Nanobody variants against a bacterial carboxymuconolactone decarboxylase family protein

The starting design was a nanobody that met a largely helical surface of a bacterial carboxymuconolactone decarboxylase family protein, using all three CDR loops and part of its framework. All structures and effects described here were computed, not measured. Residues are numbered sequentially along each chain, without an antibody numbering scheme.

Target sequence: MPNKRYQQGLETMKQIHGGQAGENLINNLGEICPQITTLIIEWGFGKIMQNKVVDLKTRELAYIASLMTLGNALPQLQAHVEAALRIGATREEVIEIMTQTALCTGFPTAINAFIAVKPLLTKE

Starting nanobody: EVQLVESGGGLVQAGGSLRLSCAASGFTVSNSVTTWYRQAPGKEREWVAAILSSGRTNYADSVKGRFTISRDNSKNTVYLQMNSLKPEDTAVYYCNVLNQGGFAFAEYYWGQGTQVTVSS

Predicted starting complex, target first:
Amino acid sequence: MPNKRYQQGLETMKQIHGGQAGENLINNLGEICPQITTLIIEWGFGKIMQNKVVDLKTRELAYIASLMTLGNALPQLQAHVEAALRIGATREEVIEIMTQTALCTGFPTAINAFIAVKPLLTKE
Amino acid sequence: EVQLVESGGGLVQAGGSLRLSCAASGFTVSNSVTTWYRQAPGKEREWVAAILSSGRTNYADSVKGRFTISRDNSKNTVYLQMNSLKPEDTAVYYCNVLNQGGFAFAEYYWGQGTQVTVSS
């Protein structure tokens, strides 16, 4: 039986990224990178993500800003925009964070980021 | 072996209907964002419809009200129901799935495409 930290990590992954996020991670990386997979679940989601000083919505918006700044993590950016919407961020809040982040990244990086996540942020 | 296979394209008269399927194997679509794109000859690929893992749906303005995206988790398949088709809908239609798991894992999968031709 996995320990309680691991189980808490899987449950937190479900809340943020959806009910098969843990299964998807394990199926895609578990054989190749079992130690890293365990650390993501136990330490990342089971410990670090359990902190309460900054709420989950604010943390996801910060992750969006960080990922768009990298410029080479557009699949991860799309995943975290969806996560933000899942946990209650509005379309408008995500757009505002990305717009504010453009002050730091410059417009080409920000435009590429907006284009990558456009299907998730369209009204209606 | 991960695969996405589009099907259901074909030749249809204007005003007609088609239902496209995007069947996944080697991974599960229920926790994924699926987006249909289309590309007409000589034009850029454009997004058409998206279904989020929550079930929330979004549509491009050009297809809103005519197209419906849906997901059948038991068949691991996403559908695009296309009604009231117009000649300008003629394109190769592609499904794109974002498979994601946890903080940093995310990977796009693309199908090979299915041709939709709408005659006037």

CDR3 lay across the target helices bearing H17, N24 to L29, and P75 to H80. In CDR1, T28 and N31 met the target around G18 and Q20, and in CDR2, S53 hydrogen-bonded to target E82 and R86. The nanobody's T35, W47, A50 and N58 gathered around target P119. Every change below is in the nanobody, and each mutant was made from and compared with the current lead, initially this design.

Q100I+Y108K, both in CDR3, was predicted to bind worse. Isoleucine still packed on target H17 and A79 but lacked the amide that had hydrogen-bonded to the H17 backbone. Y108 had packed on target P75 and Q78 and hydrogen-bonded to the latter, whereas the flexible lysine only grazed them. Either loss could have mattered.

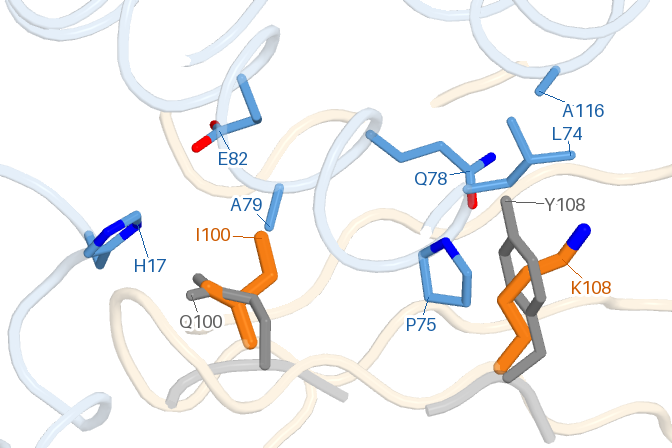
Q100I+Y108K near target H17, P75, Q78 and A79, with old side chains in gray, new ones in orange and target residues in blue. Each close-up shows one of several predicted models, with close polar atoms joined by dashes; the text follows the consensus of the predictions, so the two can differ.

T35I+F103S was expected to be a stronger binder and became the current lead. In CDR1, isoleucine packed on target P119 as threonine had, offering a more hydrophobic partner for the proline ring. In CDR3, serine gave up the phenylalanine's packing on target F45, Y63 and H80 and its backbone hydrogen bond to H80. Nanobody T28 gained a hydrogen bond to target Q20. The contacts do not clearly explain the gain, and neither change can be credited alone.

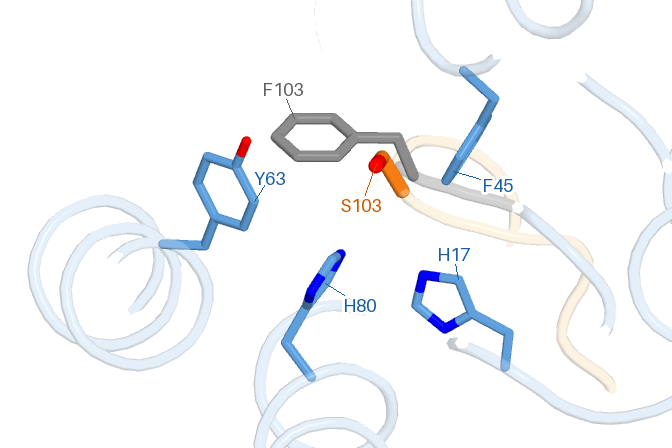
F103S beside target H17, F45, Y63 and H80.

The CDR2 mutant L52V+Y59I was predicted to bind worse. The shorter valine scarcely reached target L120, on which leucine had packed, and position 59 lost a faint contact with target T122. Nanobody N58 also lost its hydrogen bond to the L120 backbone, suggesting that this edge of the interface had loosened.

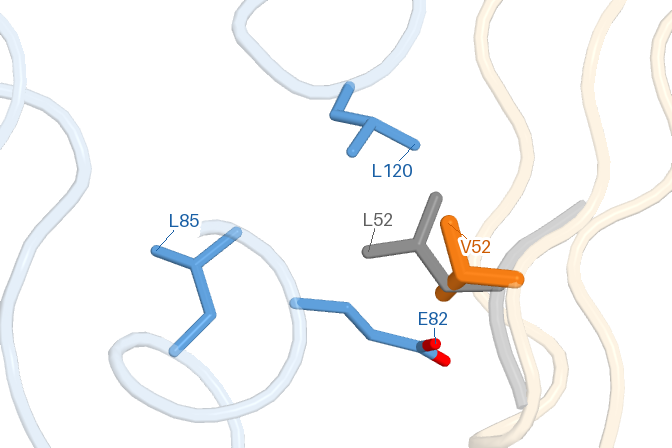
L52V near target E82, L85 and L120.

With I35Y+F105V, the design was expected to be a much weaker binder. No reliable pose emerged, so the new contacts are unknown. Tyrosine may have been too large for the place I35 occupied against target P119, or valine too short to replace the CDR3 ring on target N28 and L29.

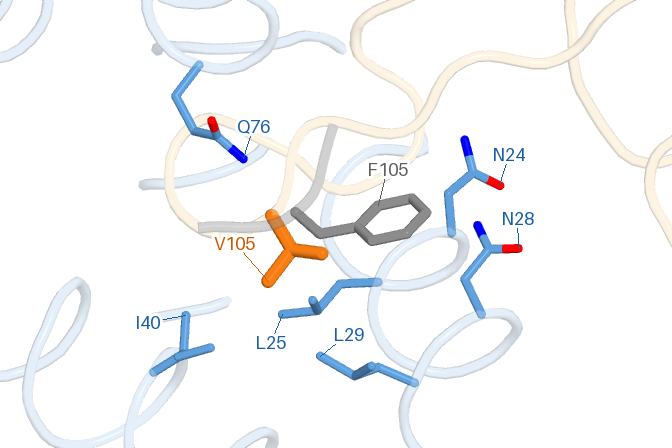
F105V with target N24, L25, N28 and L29.

F105H+A106N was predicted to bind far worse, and its placement was also uncertain. These CDR3 neighbors had packed on target N28 and L29 and on P75 and Q76, respectively. Both replacements were more polar, which may suit snug packing sites poorly.

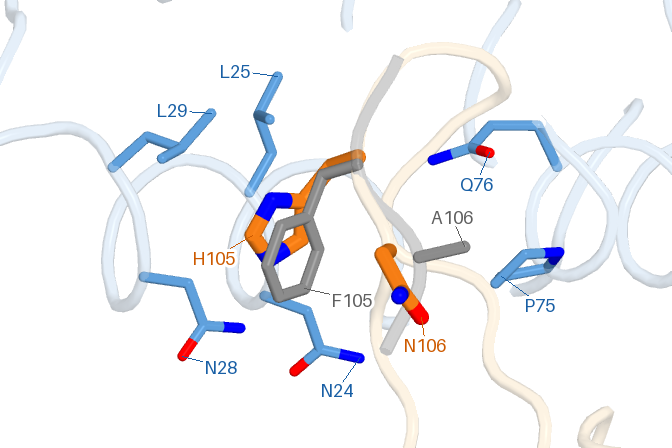
F105H+A106N near target N28, L29, P75 and Q76.

T28S+Q100T gave a design expected to be a weaker binder. In CDR1, serine lost the threonine's packing and hydrogen bond with target Q20. At position 100, threonine kept the backbone hydrogen bond to target N24 and the packing on A79, but was apparently too short to bond with the H17 backbone.

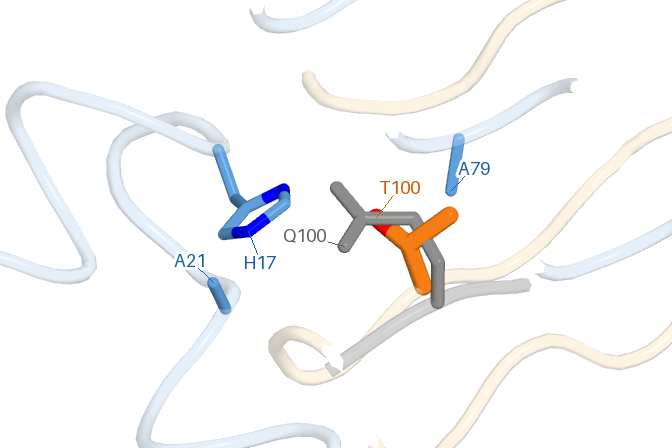
Q100T beside target H17, A21 and A79.

T57V+G102D was predicted to bind much worse. The CDR2 change removed only a marginal contact with target E124. In CDR3, G102 had lain lightly against target M13, H17, A21 and F45, and aspartate now packed on M13 and hydrogen-bonded to the L25 backbone. Nanobody F105 gained packing, but Q100 lost its hold on target H17 and A79. A charged side chain in these largely nonpolar surroundings plausibly displaced the loop.

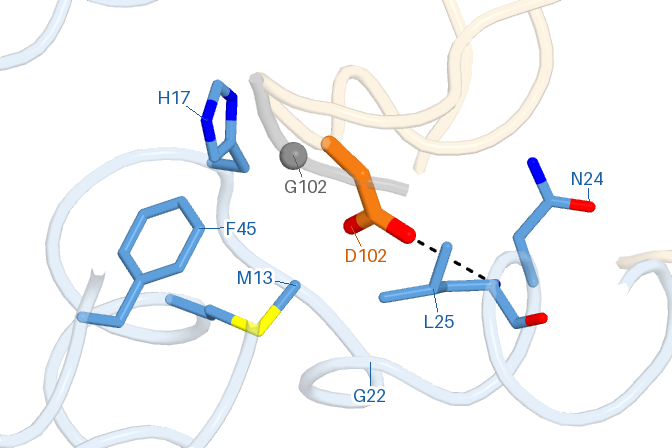
G102D among target M13, H17, L25 and F45.

S53R+R56K, both in CDR2, was expected to be a far weaker binder. Arginine 53 formed a salt bridge with target E82, but it replaced the serine's side-chain hydrogen bonds and brought a positive charge close to target R86. Lysine 56 lost the salt bridge that R56 had made with target E124, and the whole pose shifted. Repulsion and the lost charge pair may have outweighed the new one.

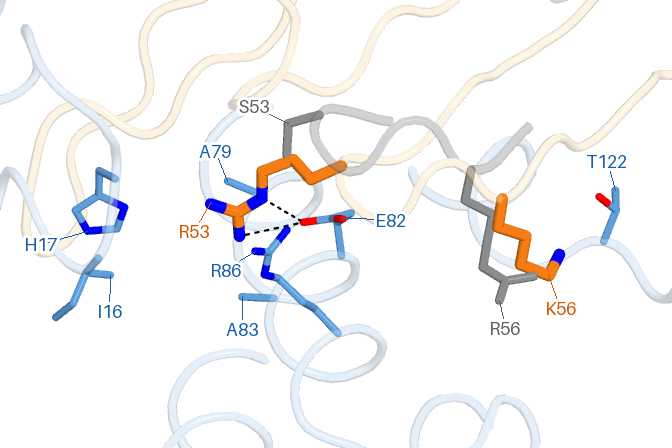
S53R+R56K with target E82, R86 and T122.

The CDR3 mutant G101R+A106I was predicted to bind far worse. G101 had just brushed target M13, A21, N24 and L25, while A106 had rested on P75 and Q76. Both changes added bulk close to the target, so crowding is a reasonable guess, though there was no dependable pose to check it against.

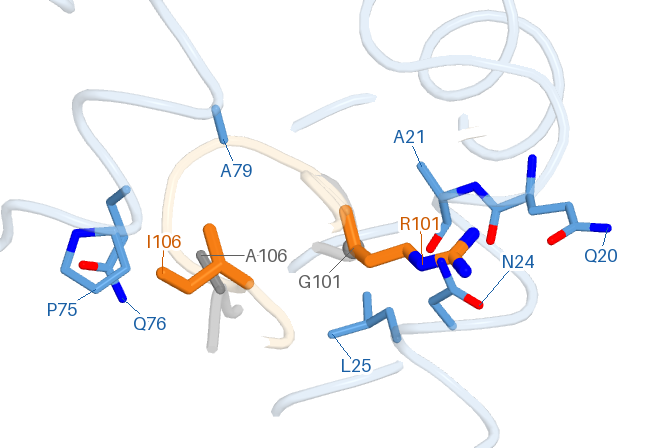
G101R+A106I laid onto the earlier design's pose, near target A21, N24, L25, P75 and Q76.

I35T+Q100S was expected to be a weaker binder. The restored threonine still packed on target P119, and framework W47 gained contact with target K118. Serine 100 kept only the backbone hydrogen bond to target N24, losing the glutamine's contacts with H17 and A79. That loss offers an explanation, but the reversion at 35 may also have contributed.

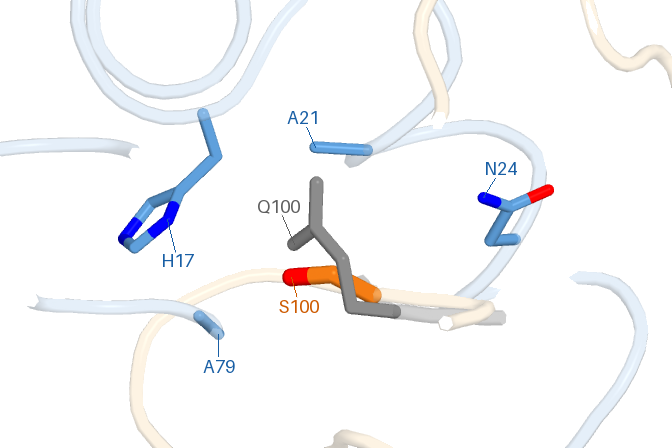
Q100S near target H17, N24 and A79.

For G101F+G102A, the prediction was much worse binding. Phenylalanine packed on target N24, L25 and N28, and alanine on L25, where the glycines had made only light contact. Nanobody S103 gained hydrogen bonds, yet Q100 lost its bond to target H17 and F105 its packing on target N28. The added side chains seem to have made contacts at the expense of the loop's existing fit.

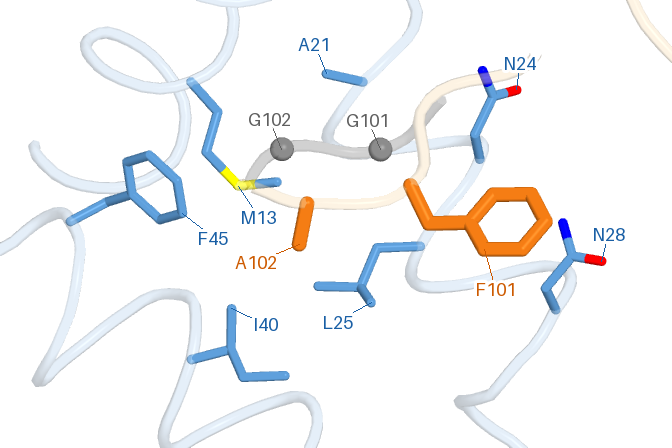
G101F+G102A against target N24, L25 and N28.

Q100I+S103F was predicted to bind worse. The returning phenylalanine recovered its packing on target F45, Y63 and H80 and its backbone bond to H80, while isoleucine again lacked the hydrogen bond to target H17. Nanobody N31 picked up a bond to H17, and T28 lost its bond to target Q20. Restoring the aromatic contacts was not enough to keep this pair level with the current lead.

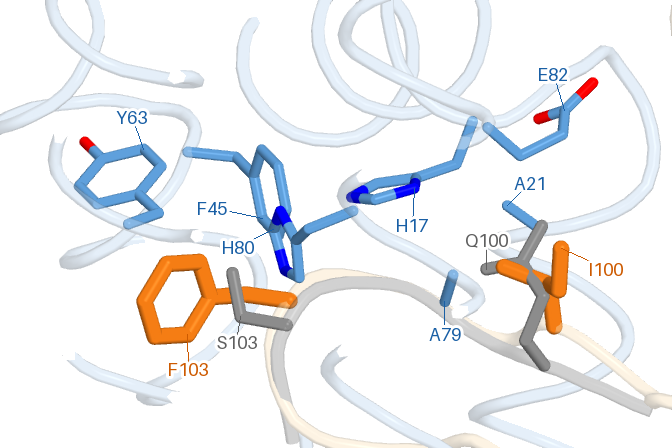
Q100I+S103F with target H17, F45, Y63, A79 and H80.

L98G+G101E, in CDR3, was expected to be a much weaker binder. Glycine abandoned the leucine's packing on target P75, Q78 and A79. Glutamate reached target G22 and N24 and hydrogen-bonded to the N24 backbone, but nanobody Q100 lost its contacts with target H17, N24 and A79. The loop probably suffered from losing a hydrophobic support, accommodating a new side chain, or both.

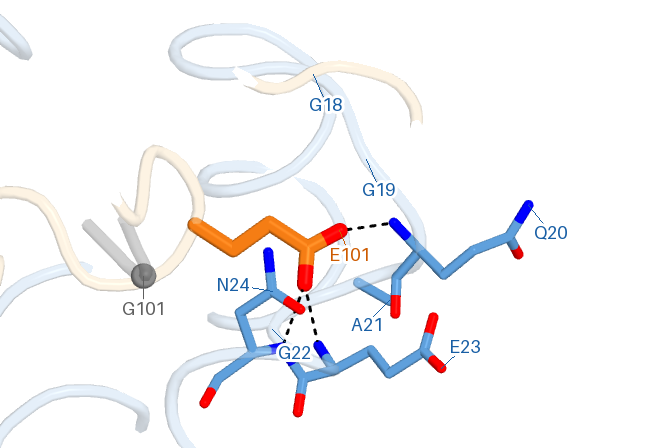
G101E near target A21, G22 and N24.

G102D+S103Y was predicted to bind far worse. Aspartate again packed on target M13, and tyrosine packed on target F45, which serine had only skimmed. Elsewhere, nanobody T28, S53 and Q100 lost contacts with target Q20, E82 and A79, respectively. Losses in every CDR suggest that the enlarged loop tip disturbed the seating of the whole nanobody.

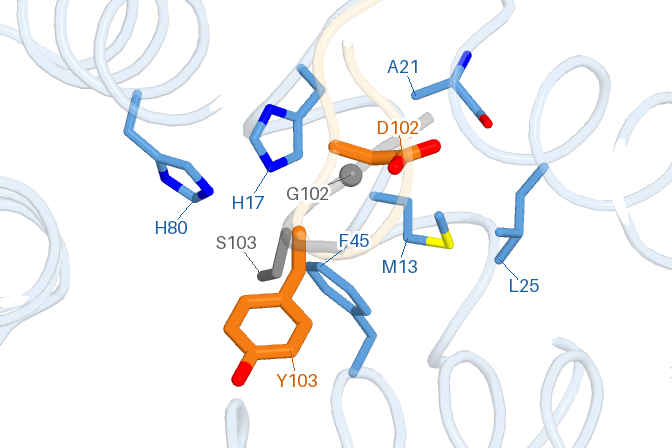
G102D+S103Y among target M13, H17, F45 and H80.

S53G+S103G was expected to be a stronger binder and took over as the current lead. Glycine 53 gave up side-chain hydrogen bonds to target E82 and R86 but kept the backbone bond to E82, and neighboring S54 added another. Glycine 103, like serine, made only light contact, while nanobody G102 gained a backbone hydrogen bond to target H17. Removing side chains may have let both loops settle against the target, though the two changes were not tested separately.

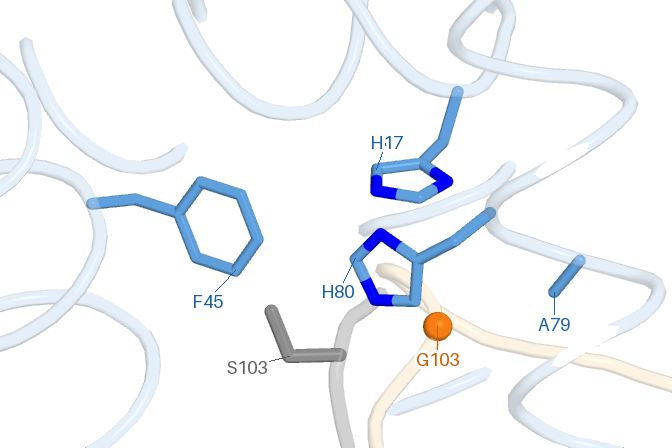
S103G beside target H17, F45, A79 and H80.

L98R+G102S was predicted to bind much worse, and no convincing pose was found. Arginine put a charge where leucine had packed on target P75, Q78 and A79. Serine added a side chain where the glycine backbone had bonded to target H17. Either could have upset CDR3.

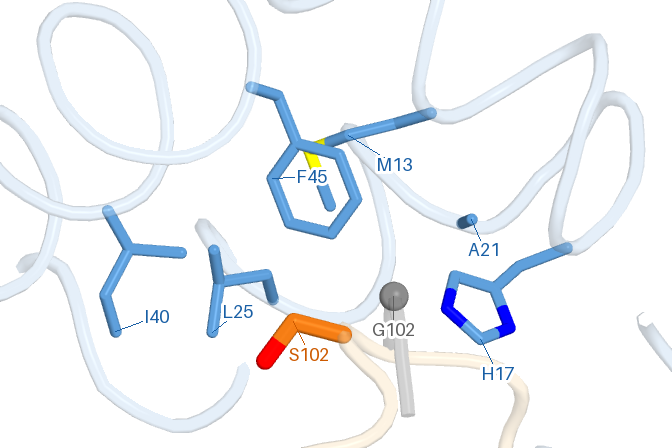
G102S near target M13, H17, A21 and F45.

N31E+L98F was expected to be a far weaker binder. In CDR1, glutamate kept the packing on target G18 and added a hydrogen bond to the G19 backbone and a salt bridge with R86. Phenylalanine packed on the same target residues as L98. However, nanobody L52 and S54 lost contacts with target E82, and A106 with target Q76. The larger side chains may have nudged the nanobody out of place, but the contacts leave the size of the drop unexplained.

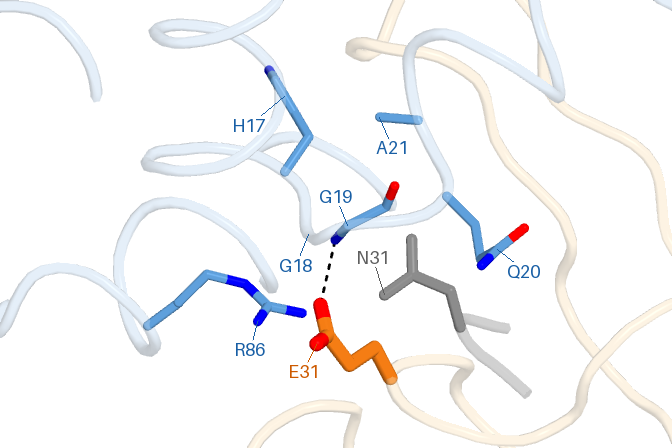
N31E with target G18, G19 and R86.

The best design overall carried T35I, S53G and F103G. It had a confidently modelled interface and was predicted to bind far better than the starting nanobody.

Final nanobody: EVQLVESGGGLVQAGGSLRLSCAASGFTVSNSVTIWYRQAPGKEREWVAAILGSGRTNYADSVKGRFTISRDNSKNTVYLQMNSLKPEDTAVYYCNVLNQGGGAFAEYYWGQGTQVTVSS

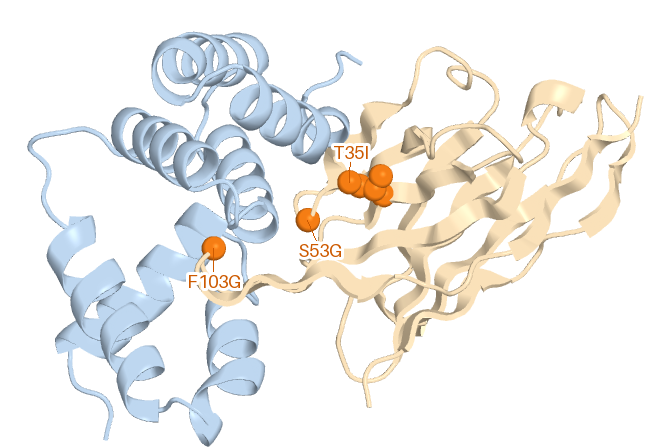
The final complex, with the target in pale blue, the nanobody in pale orange and side chains that differ from the start as orange spheres.

Because changes came in pairs, the preferences at single positions are inferences. The predictions favor a CDR3 with a small tip, glycine at 101, 102 and 103, flanked by side chains that pack. These are L98 on target P75, Q78 and A79, F105 on target N28 and L29, a small A106 on target P75 and Q76, and Y108 on target P75 and Q78. Glutamine was preferred at 100, although its bond to target H17 was not evident in the final design, where the G102 backbone bonded to that residue.

Outside CDR3, the predictions favor a compact hydrophobic patch of I35, W47, A50 and L52 against target P119 and L120, with N58 hydrogen-bonding to their backbone. Target E82 was best met by the backbone of nanobody G53 and S54. They argue against bulk or charge at the CDR3 tip, a positive charge beside target R86, and trimming the side chains that pack. New contacts, even salt bridges, repeatedly accompanied worse predicted binding when established ones were lost elsewhere.